Biochemist: A lone arginine stands among the largely nonpolar side chains of this site. The target is a SnoaL-like domain-containing protein from Geodermatophilaceae, and the design is a 65-residue minibinder.

Target: MPTLADDRDAIRDVYARYVLSLDTGAAAEFAALYTDDGVFVGGGTGGEDVVGRPSLEAFAAALAPGSMHRLSLNHAIDVDGDTAVCRSSIVVLAGTSVVSTGRVHDELRRVAGGWRIARRTFTPDPG

Starting binder: DELYDAVLEAAEVHLAPFPHWNSRAVAAFAEHWLELHAPGLDPREAERIVRRVVEERERKRRERR

This is the structural model for those sequences.
Amino acid sequence: MPTLADDRDAIRDVYARYVLSLDTGAAAEFAALYTDDGVFVGGGTGGEDVVGRPSLEAFAAALAPGSMHRLSLNHAIDVDGDTAVCRSSIVVLAGTSVVSTGRVHDELRRVAGGWRIARRTFTPDPG
Amino acid sequence: DELYDAVLEAAEVHLAPFPHWNSRAVAAFAEHWLELHAPGLDPREAERIVRRVVEERERKRRERR
């Protein structure tokens, strides 16, 4: 059975793949990091929720690769069986310039292929 | 101006989750975007485009207040 440390390592790997797939334009890989019914709350261009893998893939595909570097940091992970909650920070850079910071709250589920994000809420810091 | 429109659209897409953008962040994004996608652009034209994008974002911020 996976240990708590194994689960935390796996979840951190999800976050690494999240930001790298988004930064490099790997839209299908990005969408696969969510559950089938995964939700990015308020992530749409108009502030709407992005619901489900097809919409999440379209969201990622709309971004220009290499335009931004995203850093996912400070993962406070609480695992409870096949569910987890993570609170973290995100820093977004254009080149070497910080263009946004904020807080992330994730609900995750363990599925057959590993840990996946079920619901992400991003709260940007005011500029 | 196709390039101005492209930068403005890119800013809308990439910065959409950040509703309280500041002008420095918008400028930094636009400058970097132009370096990536129009690397031979005359610096004076690049500066003009960046200024227009920043001004448009500032106008939209005031309208939301």

Where do they meet?

Structural biologist: Every structure and outcome here is a computer prediction, not a measurement. On the binder's first helix, His14 hydrogen-bonds to the backbone of target Ala64. In the following loop, Phe18 lies against target Val92, Ser100, Phe122 and Pro124. On the second helix, Phe29 meets target Met68, and His32 bonds to the backbone of target Gly66. The target's arginine is Arg70.

Biochemist: How does V13I+P19W+H32L+H37Q compare with the start?

Structural biologist: It ranks worse. Leucine at binder position 32 cannot make histidine's hydrogen bond to target Gly66, which may matter. But this mutant has no reliable pose, and any of the four swaps could be responsible.

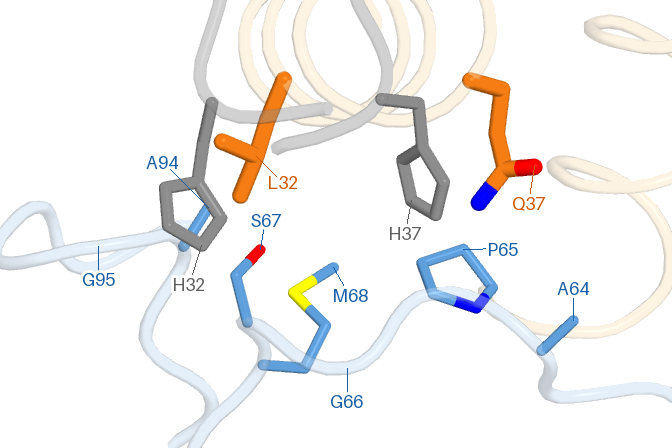
H32L and H37Q near target Ala64, Gly66, Ser67 and Ala94, with old side chains gray, new ones orange and target residues blue. Dashes in these pictures mark polar contacts in a single prediction; the text follows the consensus of the predictions, so the two can differ.

Biochemist: What about L15F+F18Y+F29W?

Structural biologist: Computed binding goes down. All three side chains grow, including those at 18 and 29 that already touch the target. The binder cannot be placed with confidence, so no contacts explain the loss.

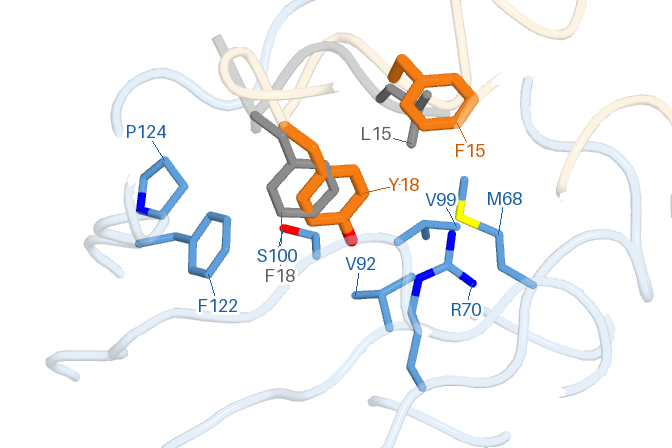
F18Y and L15F with target Met68, Arg70, Val92 and Phe122.

Biochemist: And H14L alone?

Structural biologist: That swap is predicted to destabilize the complex. Binder His14 rests against target Leu63, Ala64 and Met68 while bonding to the Ala64 backbone. Leucine offers bulk without a polar group, so I infer that this loop prefers a hydrogen-bonding partner, though the mutant's pose is uncertain.

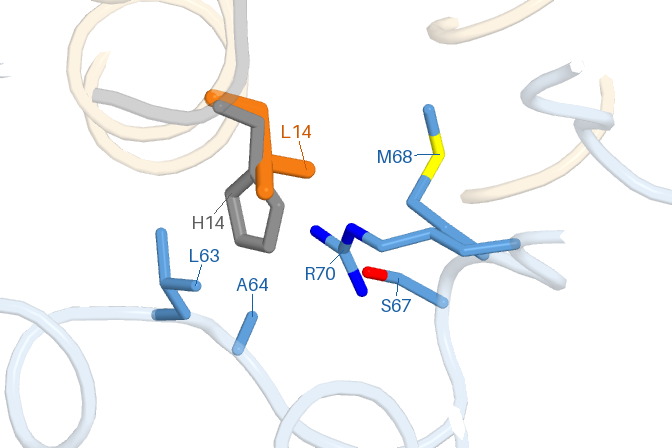
H14L beside target Leu63, Ala64 and Met68.

Biochemist: What does P19N+A25V+H32Q+H37F do?

Structural biologist: Predicted affinity decreases. The binder loses a loop proline, gains bulk against target Val99 and gives up the histidine that bonds to target Gly66. Without a trustworthy structure, I cannot choose among those explanations.

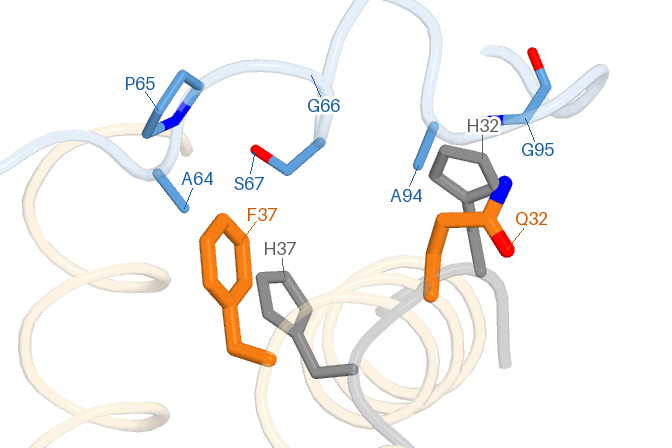
H32Q and H37F near target Gly66, Ser67, Ala94 and Gly95.

Biochemist: How does V13I+H14N+F18Y+R61K fare?

Structural biologist: It ranks about the same, so the start remains the incumbent, the best design so far. Binder Ile13 still touches target Ala62, and Asn14 keeps the bond to target Ala64. Binder Tyr18, with its added hydroxyl, bonds to target Arg70, while Pro17 picks up target Phe40 and Phe59. Lys61, on the binder's third helix, makes no lasting contact. New contacts evidently do not guarantee a gain.

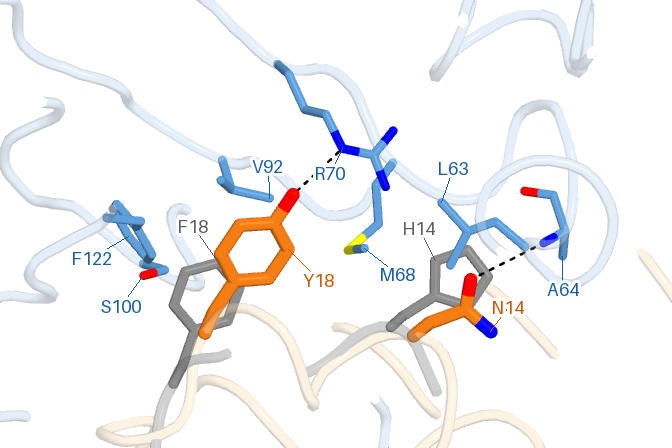
F18Y and H14N with target Ala64, Met68, Arg70 and Phe122.

Biochemist: And H14D+L15F+F29W?

Structural biologist: Computed binding goes up, and this mutant becomes the incumbent. Binder Asp14 keeps the bond to target Ala64 and adds one to Ser67. Phe15 reaches target Met68, whereas leucine had no steady partner, and Trp29 spreads its larger ring across target Ser67, Met68 and Ala94. Methionine's flexible side chain generally suits aromatic neighbours. Still, both aromatic swaps also appear in a losing mutant with F18Y, so their value seems to depend on context.

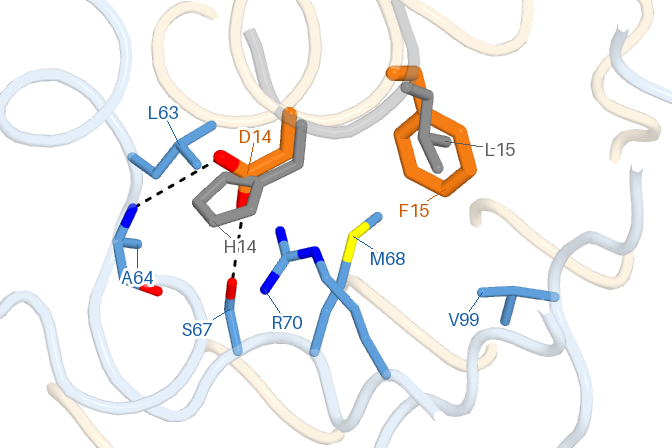
H14D and L15F beside target Ala64, Ser67 and Met68.

Biochemist: What happens on adding P17M+F18Y+H32V?

Structural biologist: The set is predicted to stabilize the complex, and it carries forward. In the binder's loop, Pro17 touched target Phe122, while Met17 reaches Phe40 and Phe59. Binder Tyr18 keeps phenylalanine's partners and adds target Val99 and a hydrogen bond to Arg70. There are costs: Val32 retains only target Ser67, and Asp14 shifts toward target Leu63 and Ala64, losing its Ser67 bond. The loop's gains plausibly outweigh these, but no swap is isolated.

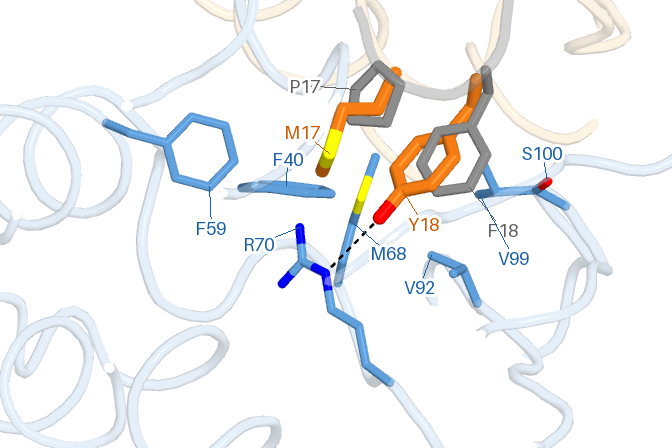
F18Y and P17M among target Phe40, Phe59, Arg70 and Val99.

Biochemist: What about D14Q+Y18F+W29F?

Structural biologist: This one ranks worse. Binder Gln14 bonds to target Arg70 in place of the Ala64 backbone. Phe18 loses tyrosine's Arg70 bond and keeps only target Ser100 and Phe122, while Phe29 no longer reaches target Ala94. Engaging the arginine from another position apparently does not make up for those losses.

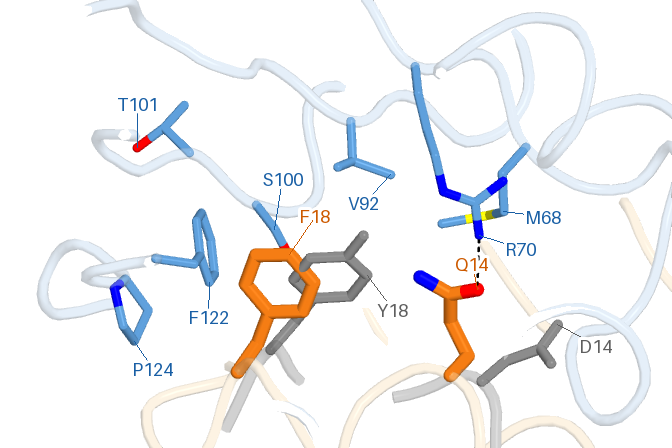
Y18F and D14Q with target Met68, Arg70, Ser100 and Phe122.

Biochemist: And H37N by itself?

Structural biologist: Predicted affinity increases, so Asn37 stays. His37, on the binder's second helix, only grazes target Pro65, and asparagine has no persistent partner. The gain belongs to this swap, but the contacts do not explain it.

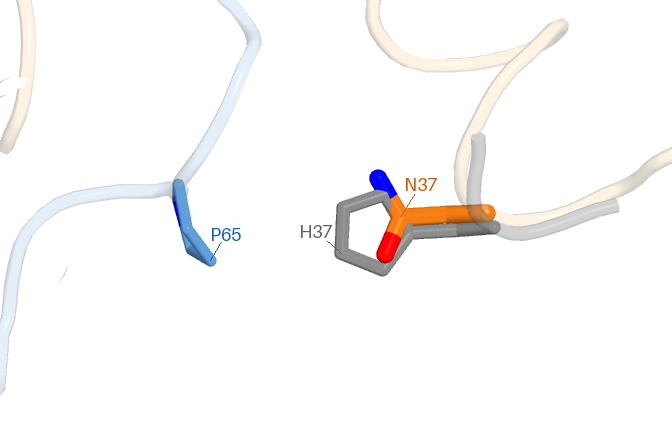
H37N near target Pro65.

Biochemist: How does Y18D+A25L+A28Q do?

Structural biologist: Computed binding goes down sharply, and no dependable pose emerges. Aspartate might seem a natural partner for target Arg70, but it removes the binder ring lying against target Met68, Val92 and Phe122. The other swaps enlarge alanines facing target Val99 and Ala94, so crowding is also possible.

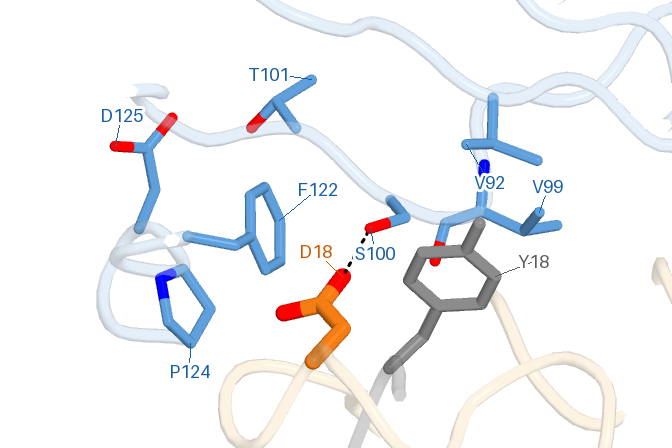
Y18D with target Val92, Val99, Ser100 and Phe122.

Biochemist: What comes of D5E+V13I+N22T+S23A?

Structural biologist: It ranks better and takes over as the incumbent. Binder Ile13 touches target Ala62 just as valine does. Position 22 loses a faint contact with target Val98, and positions 5 and 23 have no steady partners before or after. The contacts offer no clear reason for the improvement.

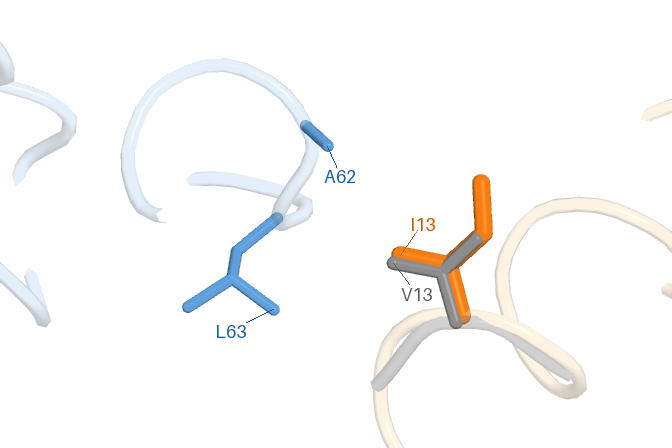
V13I beside target Ala62 and Leu63.

Biochemist: And A16G+Y18V+A25M?

Structural biologist: These swaps are predicted to destabilize the complex greatly. The pose is unresolved, but valine at binder position 18 has neither tyrosine's reach nor its hydroxyl. Glycine also removes the methyl group facing target Thr45, and methionine needs more room beside target Val99.

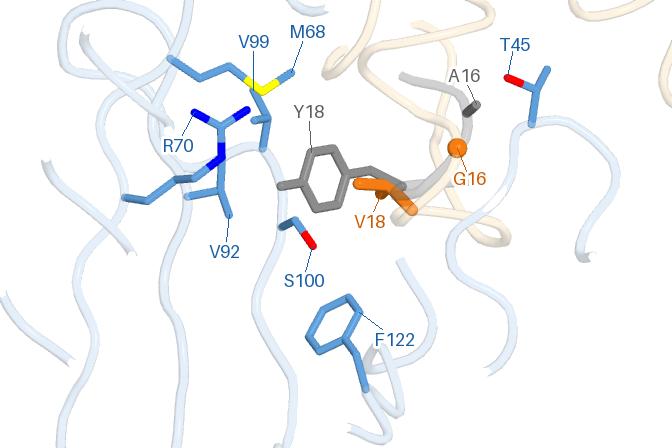
Y18V and A16G with target Thr45, Arg70, Val92 and Phe122.

Biochemist: What about M17I+Y18R+A25V?

Structural biologist: It ranks far worse, again without a credible placement. Arginine at binder position 18 would bring positive charge near target Arg70 and its nonpolar neighbours. The branched side chains at 17 and 25 may also fit poorly where methionine and alanine sit.

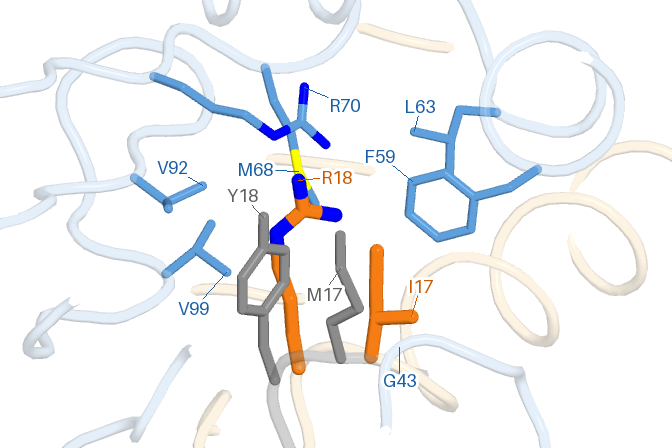
Y18R and M17I, laid onto the earlier design's pose, with target Phe59, Met68, Arg70 and Val92.

Biochemist: How does D14N+A25S+W29M+V32I compare?

Structural biologist: Predicted affinity decreases steeply, and the binding arrangement is uncertain. One suspect is the loss of binder Trp29, whose ring covers target Ser67, Met68 and Ala94. Asn14 keeps the backbone bond in an earlier, neutral mutant, so I would not blame it alone.

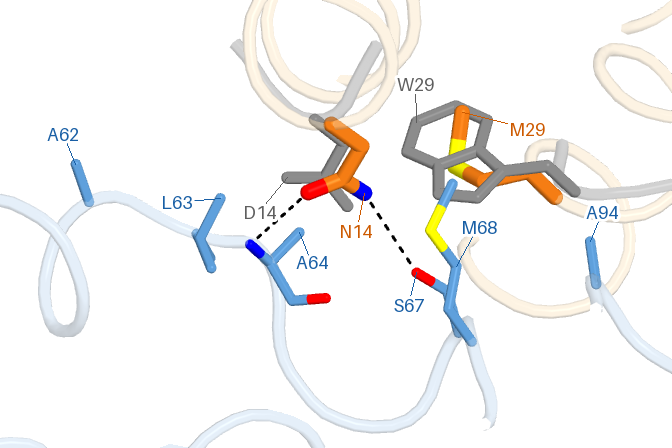
D14N and W29M near target Ala64, Ser67, Met68 and Ala94.

Biochemist: And D14E+A16M+H20F?

Structural biologist: Computed binding goes down. Yet binder Glu14 keeps the bond to target Ala64 and forms a salt bridge with Arg70. Met16 still touches target Thr45, and Phe20 lies along target Pro124, Asp125 and Pro126, where histidine meets Pro126 and Gly127. These contacts do not readily explain the loss, although a salt bridge need not repay the cost of stripping water from its charges.

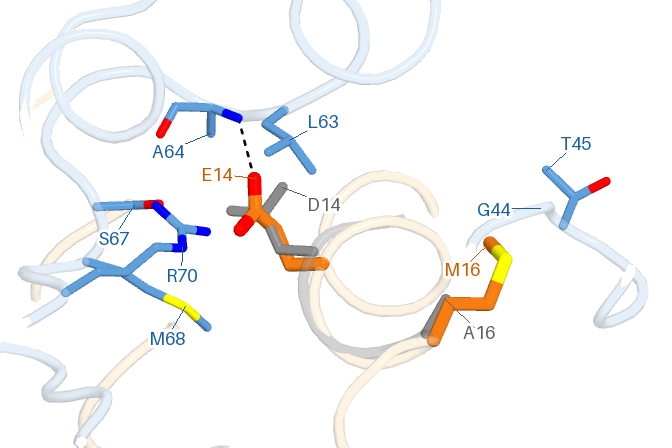
D14E and A16M with target Thr45, Leu63, Ala64 and Arg70.

Biochemist: What does D14G+W21F+A25I+L36V do?

Structural biologist: That mutant ranks far worse and cannot be positioned reliably. Glycine removes the binder side chain lying against target Leu63 and Ala64, and may loosen the first helix. Ile25 adds bulk by target Val99, which Trp21 only brushes, and Val36 shortens the side chain facing target Gyl66's loop. Their separate effects are unknown.

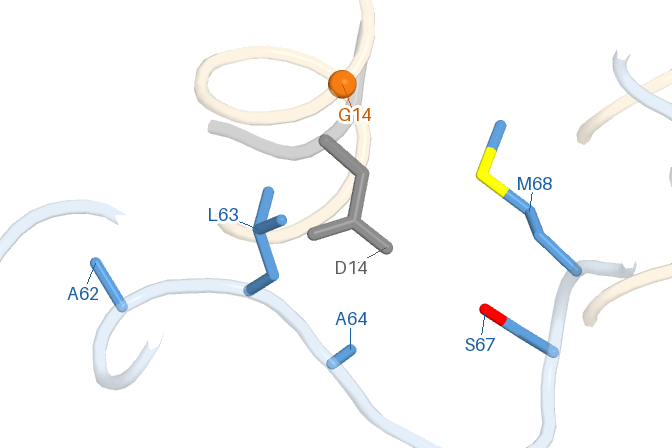
D14G beside target Leu63, Ala64 and Ser67.

Biochemist: And W33Y+E35R+E45R+R57M?

Structural biologist: Predicted affinity increases, and all four swaps are kept. Binder Trp33 only skims target Ala64 and Ser67, whereas Tyr33 settles against Ala64. Binder positions 35, 45 and 57 make no sustained contact, though together they shift the net charge in the positive direction. Either the smaller ring's fit or an indirect effect could contribute.

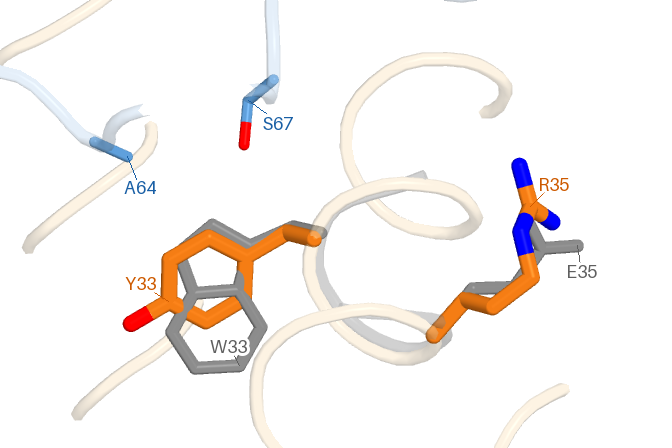
W33Y and E35R with target Ala64 and Ser67.

Biochemist: Which design comes out best overall?

Structural biologist: That last mutant, which ranks far better than the start and has a confidently predicted interface. It carries D5E+V13I+H14D+L15F+P17M+F18Y+N22T+S23A+F29W+H32V+W33Y+E35R+H37N+E45R+R57M.

Final binder: DELYEAVLEAAEIDFAMYPHWTARAVAAWAEVYLRLNAPGLDPRRAERIVRRVVEEMERKRRERR

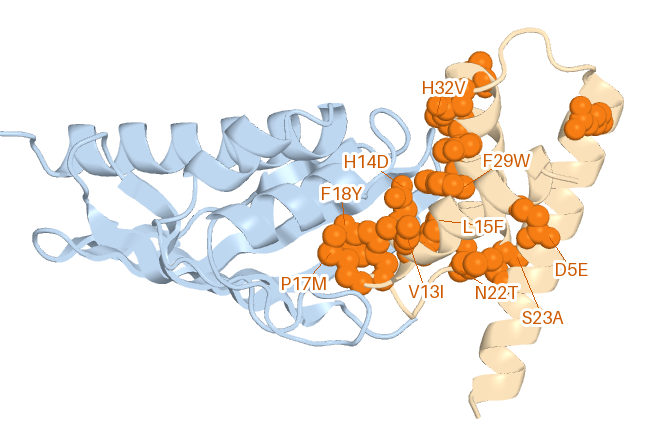
The whole final complex, with the target pale blue, the binder pale orange and side chains that differ from the start as orange spheres.

Biochemist: So what does this target want from a binder?

Structural biologist: The predictions favor broad nonpolar packing with well-placed hydrogen bonds. At binder position 18, that means tyrosine, with its ring among target Met68, Val92, Val99 and Phe122 and its hydroxyl available to Arg70. At 14, they favor a short polar side chain, aspartate in the best design, bonded to the backbone of target Ala64. Binder Phe15 and Trp29 supply aromatic surfaces for target Met68, Met17 reaches target Phe40 and Phe59, and Tyr33 rests on target Ala64. Small alanines at 25 and 28 face target Val99 and Ala94.

They disfavor leucine or glycine at 14, nonaromatic residues at 18, shrinking Trp29 and enlarging Ala25. Of those warnings, only leucine at 14 rests on a single swap; the others come from combinations, and every loss of the ring at 18 coincides with a change at 25. Nor do they favor reaching for target Arg70 with a longer side chain at 14, since both mutants that do so rank worse.